The surface that matters here is a shallow, mostly greasy patch. At its centre runs a target strand, A19 to S22, flanked on one side by a helix carrying V10, A13 and A14, and on the other by a helix running from Y135 to E147. A flexible N-terminus (M1 to V4) borders it, as does a loop from A23 to A28. Charge is sparse: D18, D26, D144 and E147 are acidic, and R117 is basic.

The target is the NAD(P)-binding domain-containing protein from Actinomycetes, and the binder is a minibinder of 93 residues. Everything said below about structure or binding is computed; nothing has been measured.

Target: MGDVTDAVDVQHAAAGQDAAISAAVDLAVPAHDFFTSSSRALATGLAKAGVRRLVVVGVSSILPGASGAPLMDEPGFPDEYRSFCLGHAAGLDVLRACELDWVYVAPAGDFDHDGARTGRYRIAEHGDSASRIGYADFAIALLDEIEEPRRHHCTVSVE

Starting binder: RRKIKRMKIRIKYFDDDDVEEEEEDLPFDDDDDDDEVDVDVEIKIDKDNGIIIISLTISSGNGTLRILIFGTNDKGDSVNELLLLLLLLLDDN

Computed backbone of the complex, before any changes:
């Protein structure tokens, strides 16, 4: 069974793998519980399988913007998303305590689901709620961190 | 980035004995090329909770890279987008 909150399932899925990417979300579970449980299961299960490199797909809202404050603290951020974003932040705290070679990669702002592949991306200095990146360009950033890891134990804003 | 010589996609549903295999050969270059790679994709889908596990194997003359991807298929959106993005990235035109 492929339950990302179950360390044994993670370990079994990770057998023989070189690296892992997590983009899993479960909206049927409170976000705090899901992201902390999945981060713990990833940390334990991947380590037991001998997989050290983990790329986590994150959200811009918990990362600092130009002011240094998280984007979710900027005026106009929808209150209904706040608990989901705090769940992501709690999961990130779990990752910060683990020994995996993890990186948390998020768009600097948001995805442009209609965005065409340009083949380019750049590392932003901070989050930017107006920034947009297409899924295909974002996926290039994920694969780059798998094939040639440059960022370790940190958050990355991509645009 | 890389030129795909062959891609094999296999989809398996966790809830039982029903394995649906789809083999999809992308348009391949019939010329030999030293940068060509083989890509094997196995997708395991839990119909009940929407969690998806993708095993992506990229093989070349220089070695093999195996990537495990955890995604969510709540009505098919997230894993399909991840799969499409990975395929678009590997099929660099």
């Amino acid at each position: 069974m492929g339950d990302v909150t179950d360390a044994v399932d993670v370990q079994h899925a990770a057998a023989g793998q070189d690296a892992a990417i997590s983009a899993a979300v479960d909206l049927a579970v409170p976000a705090h519980d899901f992201f902390t449980s999945s981060s713990r299961a990833l940390a334990t299960g991947l380590a037991k399988a001998g997989v050290r490199r983990l790329v986590v797909v994150g959200v811009s809202s918990i990362l600092p913007g130009a002011s240094g404050a998280p984007l979710m603290d900027e005026p106009g951020f929808p209150d209904e998303y706040r608990s989901f974003c705090l769940g992501h932040a709690a999961g990130l705290d779990v990752l910060r305590a683990c020994e995996l070679d993890w990186v948390y990669v998020a768009p600097a702002g948001d995805f442009d689901h209609d965005g065409a592949r340009t083949g380019r991306y750049r590392i932003a200095e901070h989050g930017d709620s107006a920034s947009r990146i297409g899924y295909a360009d974002f996926a290039i950033a994920l694969l780059d961190e798998i094939e040639e890891p440059r960022r370790h134990h940190c958050t990355v804003s991509v645009e | 980035r890389r030129k795909i010589k062959r891609m094999k996609i296999r989809i398996k549903y966790f809830d039982d004995d029903d394995v649906e295999e789809e083999e999809e050969d992308l348009p391949f270059d019939d010329d030999d090329d030293d940068d060509e790679v083989d890509v094997d994709v196995e997708i395991k889908i839990d119909k009940d909770n929407g969690i998806i596990i993708i095993s992506l194997t990229i093989s070349s003359g220089n070695g093999t890279l195996r990537i495990l991807i955890f995604g969510t298929n709540d009505k098919g959106d997230s894993v399909n987008e991840l799969l499409l993005l990975l395929l678009l990235l590997l099929d660099d035109n």

The starting binder lays its strand 5 (residues 65 to 70) alongside the target's central strand, pairing backbone to backbone. F70 sits at the end of that strand, among V4, V10, A13 and L42. The binder's helix 1, rich in leucine, lies over the target's Y135 to L143. Each variant below is compared with the reference, meaning the best design so far.

Begin with I51N/K75S/L88D/D91E. In the starting binder, I51 on strand 4 only grazes the target's G2, L88 on helix 1 only grazes R117, and K75 and D91 touch nothing steadily. What happens to affinity for the target when all four substitutions are introduced? It is predicted to rise, so this variant becomes the reference. N51 now rests on G2 and D88 lies against A136, while S75 and E91 still make no steady contact. Swapping a greasy residue for an acid in the neighbourhood of basic R117 may help, but the four changes came together and none can claim the credit.

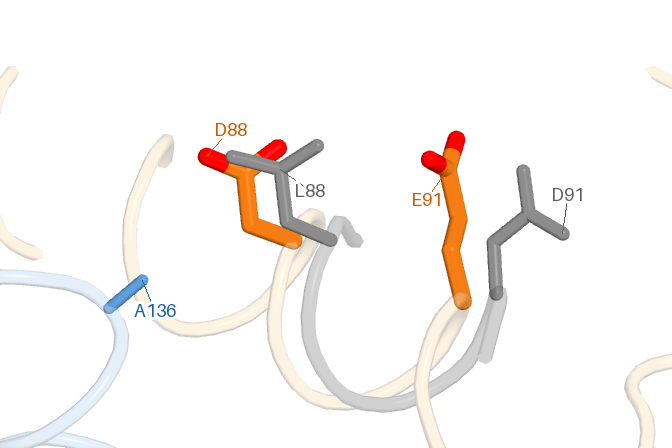
Close-up of L88D and D91E with the target's A136, showing the old side chains in gray, the new ones in orange and the target's residues in blue. These views use one predicted model apiece and draw its polar contacts as dashes; only those that persist from model to model count as bonds in the text.

Next, L85I, a change of shape with almost no change in character. L85, on the inner face of helix 1, packs against the target's Y135 and A139. Would the L85I variant outcompete the reference? Plausibly not; the two are predicted to be evenly matched. I85 keeps A139 but loses Y135, while D74 and S75 pick up small contacts at V25 and A23. One greasy side chain replaces another of the same size, which probably explains the small effect.

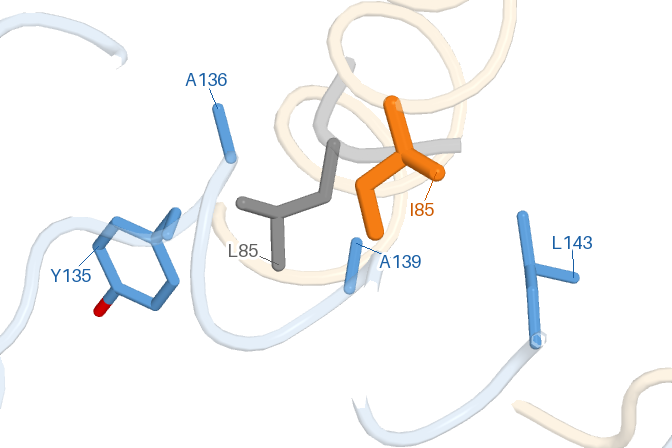
Close-up of L85I with the target's Y135, A136, A139 and L143.

Three residues back along the helix is L82, which makes only slight contact with the target's A23. Suppose a supervisor asks: is the L82N version a better binder than the reference? No, the prediction puts them on par. N82 leans on Y135 instead, but the neighbouring L85 gives up its contact with A139. A gain beside a loss may simply cancel out.

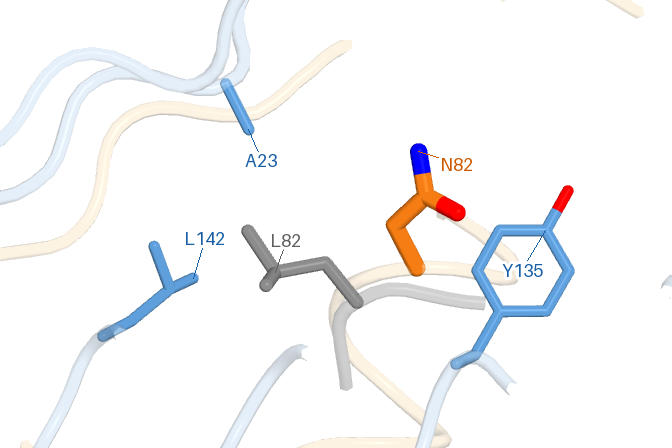
Close-up of L82N with the target's A23, Y135 and L142.

Now a broader variant: R2K/I67Y/F70V/D92W. In the reference, R2 forms a salt bridge with the target's E147, I67 packs against I21 and I146, and D92 pairs with R117. F70 fills the space between V4, V10, A13 and L42, and its backbone bonds to I21, A23 and A24. What happens to affinity when all four are replaced? It is predicted to fall, and by a large margin. The model no longer settles on a dependable bound arrangement, so the new contacts cannot be read. Valine is much smaller than phenylalanine, which could leave the greasy pocket underfilled, but the other three changes may share the blame.

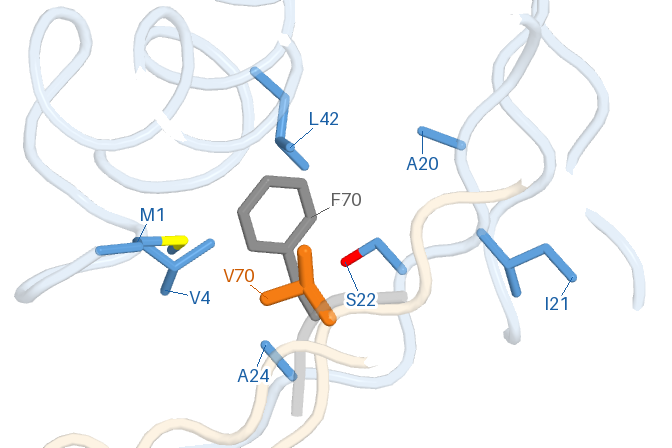
Close-up of F70V with the target's M1, V4, A20, I21, S22, A24 and L42.

D74 sits in the loop between strand 5 and helix 1, where its side chain hydrogen-bonds to the backbone of the target's L27 and packs against that residue. Would a D74N variant outcompete the reference? Plausibly not; the prediction has them level. N74 hydrogen-bonds to D26 instead of L27. Asparagine carries no charge to repel acidic D26, but one hydrogen bond has been traded for another, and that may be why little changes.

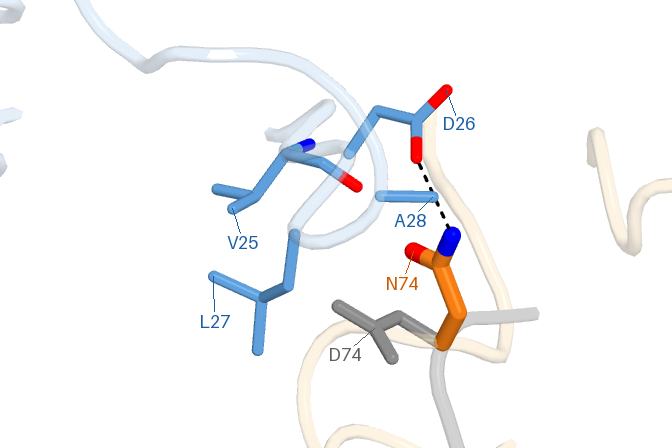
Close-up of D74N with the target's V25, D26, L27 and A28.

The same loop returns in R2F/F14P/T64A/D74E. R2 holds its salt bridge with the target's E147, F14 and T64 lightly brush M1 and D18, and D74 makes its contacts with L27. Is this version a better binder than the reference? No, they are predicted to be on par. F2 still lies against E147 without the salt bridge, P14 rests on M1, and A64 changes little. E74 loses the hydrogen bond and places its negative charge near D26, which should be unfavourable. New contacts from K44 and D46 to M1 may offset that, though N51 loses G2.

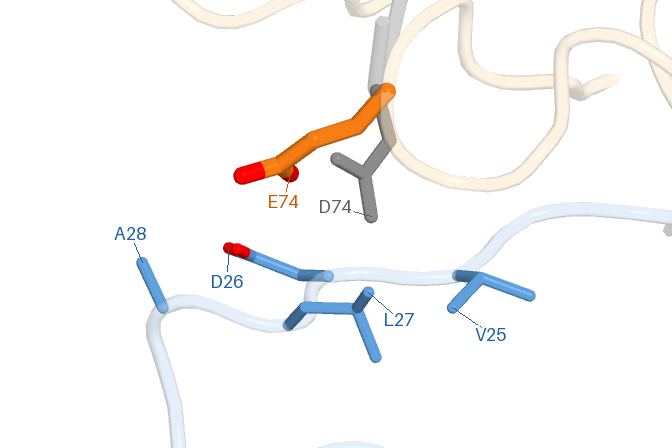
Close-up of D74E with the target's V25, D26, L27 and A28.

Take D74N again, this time paired with K12Y. K12, on strand 1, has no steady contact with the target, and D74 has its usual hold on L27. What happens to affinity with both substitutions in place? It is predicted to hold steady. Y12 also stays clear of the target, and N74 makes no steady contact this time. S55 gains a hydrogen bond to Q17 while N51 and T72 lose contacts. The contacts do not explain why losing the loop's grip costs so little.

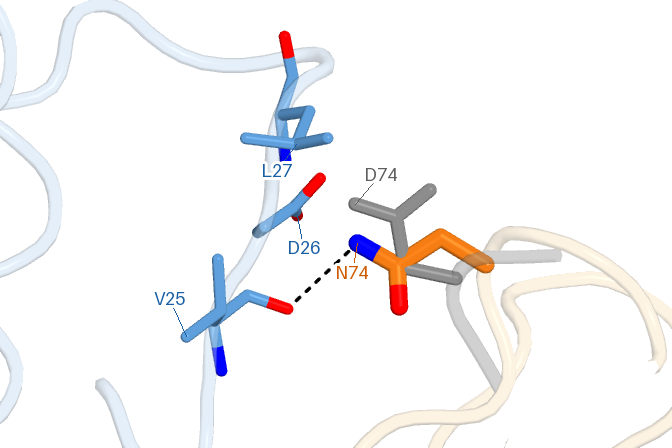
Close-up of D74N, from the variant that also carries K12Y, with the target's V25, D26 and L27.

Back on helix 1, consider L82F/D88G. L82 makes its slight contact with the target's A23, and D88 lies against A136. Would this variant outcompete the reference? Plausibly not; they look evenly matched by prediction. F82 packs more fully against A23, and G88, having no side chain, offers a backbone hydrogen bond to R117. Extra aromatic bulk at one position may be making up for the side chain lost at the other.

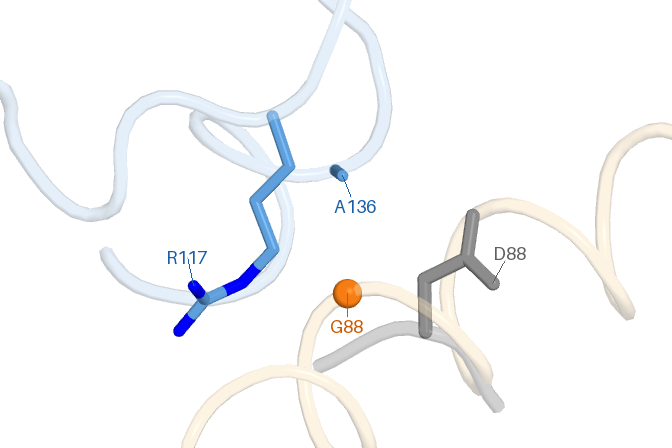
Close-up of D88G with the target's R117 and A136.

A wider scatter follows: K12Y/I45V/G71V/E81K. K12 and I45 lie away from the target, G71 at the end of strand 5 skims A23 and A24, and E81 on helix 1 skims Y135. Is this version the better binder? No, the two are predicted to be on par. Y12 and V45 remain away from the target, V71 still only skims the same two alanines, and K81 has no steady contact. Most of these substitutions fall where little was being touched, which fits a flat result.

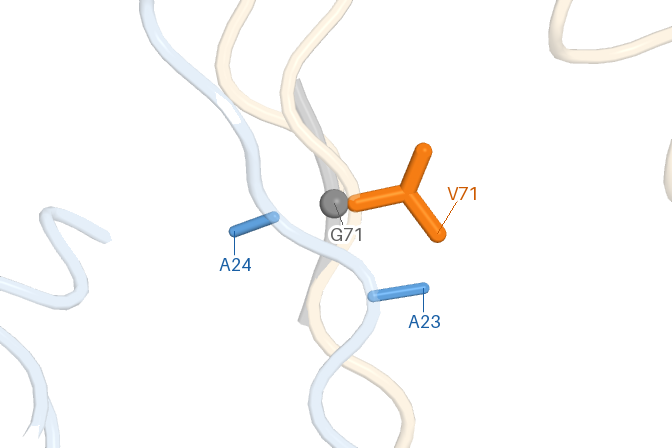
Close-up of G71V with the target's A23 and A24.

F70 comes up again in F70S/E81W. F70 fills the greasy pocket lined by the target's V4, V10, A13 and L42, while E81 makes slight contact with Y135. What happens to affinity when both change? It is predicted to fall steeply. Once more no trustworthy bound arrangement emerges, so there are no new contacts to describe. Serine is small and polar, a poor match for a greasy pocket, though the large tryptophan at 81 could also contribute.

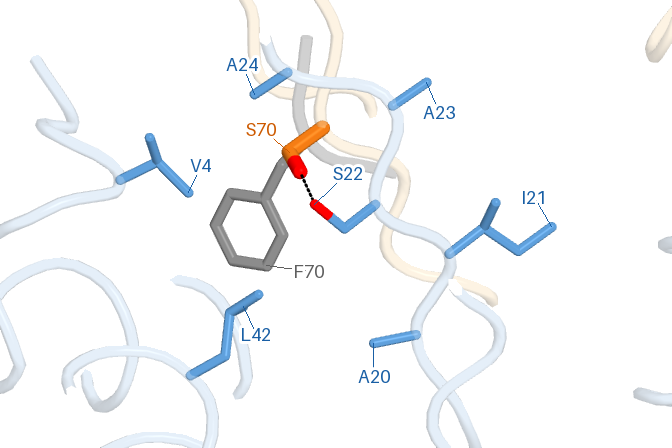
Close-up of F70S with the target's V4, A20, I21, S22, A23, A24 and L42.

At the far end of the binder, D92 packs against the target's R117 and forms a salt bridge with it. Would a D92Q variant, which removes the charge, outcompete the reference? Plausibly not; they are predicted to be evenly matched. Q92 still packs against R117, but the salt bridge is gone. That suggests this particular charge pair, near the end of the chain, adds little.

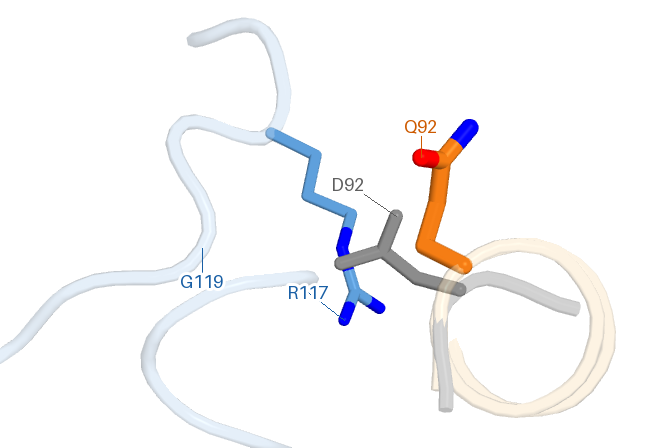
Close-up of D92Q with the target's R117 and G119.

If F70 likes a greasy pocket, what about something larger? The variant is I67Q/F70W/D74Q/D88V. In the reference, I67 packs against the target's I21 and I146, F70 fills its pocket, D74 holds L27 and D88 rests on A136. Is this version a better binder? No, it is predicted to be a much poorer one. W70 keeps its backbone bonds and touches more residues, including G2, D3 and D9, but loses L42. Q67 gives up I21, Q74 packs against D26, and V88 touches nothing steadily. Tryptophan may be too bulky for the pocket, and Q67 puts a polar group on a greasy surface; the two effects cannot be separated.

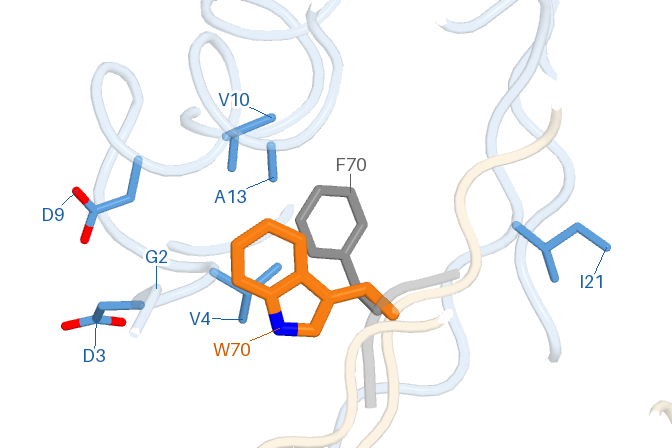
Close-up of F70W with the target's G2, D3, V4, D9, V10, A13 and I21.

Strand 5 is tested again with R66Y/I69V. R66 packs against the target's Q17, and its backbone bonds to D18 and A19; I69 packs against I21. What happens to affinity with both substitutions? It is predicted to fall. Y66 keeps Q17 and D18 but loses the backbone pairing with A19, while V69 still reaches I21. L65 and L89 also lose contacts. Replacing R66 removes a positive charge beside acidic D18, a plausible cost, though I69V is not excluded.

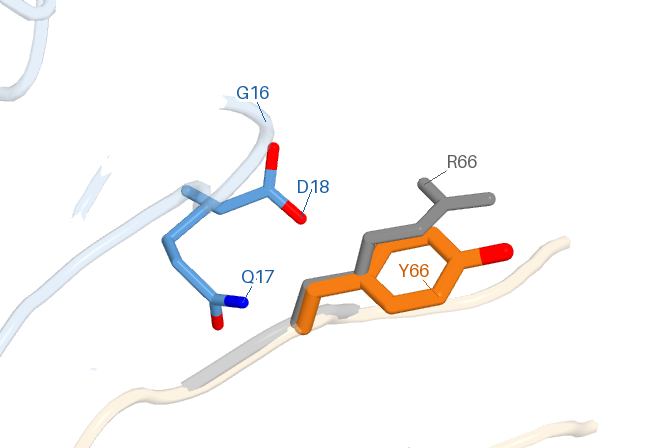
Close-up of R66Y with the target's G16, Q17 and D18.

I58, on strand 4, makes only marginal contact with the target's L143. Would the I58L variant outcompete the reference? Plausibly not; the prediction cannot separate them. L58 is just as marginal, now near E147. A same-sized greasy swap at the rim would be expected to matter little.

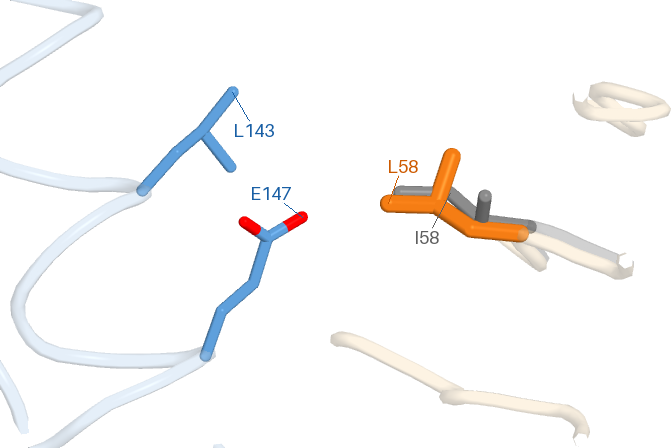
Close-up of I58L with the target's L143 and E147.

Now D74N/E81I. D74 holds the target's L27, and E81 makes only slight contact with Y135. Is this version a better binder than the reference? Yes, it is predicted to be the better binder, and both substitutions carry forward. N74 hydrogen-bonds to D26 and to the backbone of L27, and I81 packs among V57, F111, Y135 and F138. A greasy side chain suits those greasy neighbours better than an acid. D74N alone was level, which points towards I81, although the two may work together.

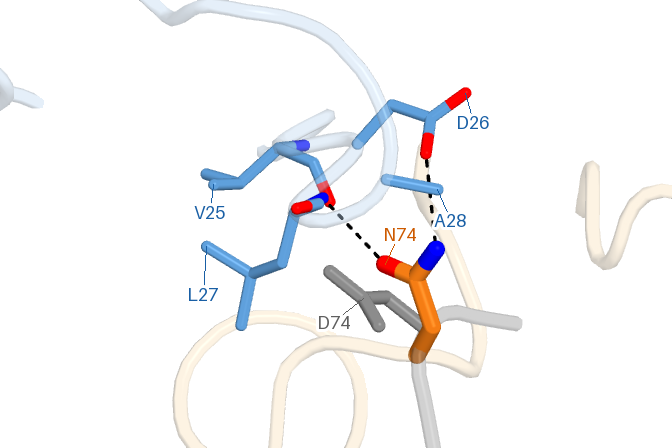
Close-up of D74N, from the variant that also carries E81I, with the target's V25, D26, L27 and A28.

L84, also on helix 1, packs against the target's Y135 and A136. What happens to affinity when L84A trims it down? It is predicted to rise, and since this is the only change, the credit is its own. The variant becomes the reference. A84 still touches Y135, while the neighbouring L85 gains I21 and L142, and N51 regains G2. A smaller side chain may let the helix settle so that L85 reaches more of the greasy surface.

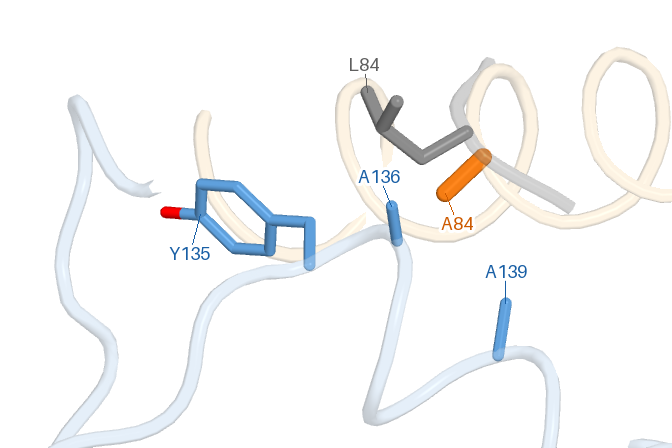
Close-up of L84A with the target's Y135, A136 and A139.

Consider R1K/F14Y/I69V/G71D. R1 sits near the target's R117, like charge beside like, F14 packs against M1, I69 packs against I21, and G71 skims A23 and A24. Would this variant outcompete the reference? No, plausibly it would lose, according to the prediction. K1 has no steady contact, while Y14, V69 and D71 keep much the same neighbours as before. Elsewhere, N74 loses its hydrogen bond to D26, and T72 loses D26 too. A new negative charge at 71, close to a loop that deals with acidic D26, is one possible cause among four changes.

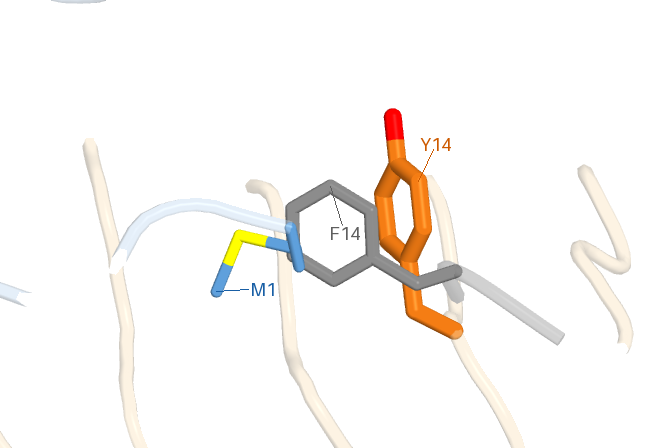
Close-up of F14Y, from the variant that also carries R1K, I69V and G71D, with the target's M1.

F14Y appears again with S55V. F14 packs against the target's M1, and S55 hydrogen-bonds to Q17. Is this version a better binder than the reference? No, they are predicted to be on par. Y14 stays on M1, and V55, unable to make that hydrogen bond, only skims Q17. K44 and D46 gain M1 while N51 loses G2, so small exchanges may be balancing out.

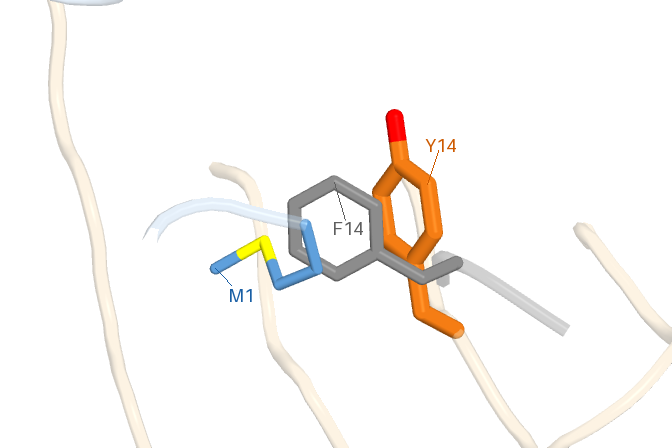
Close-up of F14Y, from the variant that also carries S55V, with the target's M1.

The overall best is therefore the L84A variant, which carries I51N, K75S, L88D, D91E, D74N, E81I and L84A. It is predicted to bind far better than the starting binder.

Final binder: RRKIKRMKIRIKYFDDDDVEEEEEDLPFDDDDDDDEVDVDVEIKIDKDNGNIIISLTISSGNGTLRILIFGTNNSGDSVNILLALLLDLLEDN

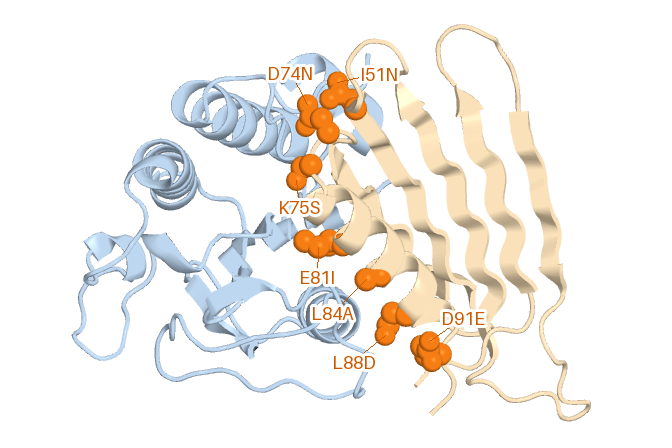
The whole final complex, with the target in pale blue, the binder in pale orange and the side chains that differ from the start as orange spheres.

What does this target want from a binder? The predictions favor a strand that pairs with A19 to A24 and keeps phenylalanine at 70. Valine, serine and tryptophan there all coincide with large predicted losses, though always alongside other changes. I67 is best left greasy, and R66 left alone, with similar doubt. I69V appears in two losing variants, so it is suspect but unproven.

On helix 1, position 81 favors a greasy, mid-sized side chain among V57, F111, Y135 and F138; lysine there is merely neutral, in mixed company. Position 84 favors a small residue, the clearest single lesson here, and position 85 a greasy one, leucine or isoleucine. In the final model D88 forms a salt bridge with R117, yet D88G in a mixed variant was level, so an acid there looks helpful rather than essential.

In the loop, N74 suits D26 and L27 when I81 is present, while extra negative charge near D26 is best avoided. The rim, at positions 14, 58 and 92, tolerates change, so effort is better spent on the greasy centre.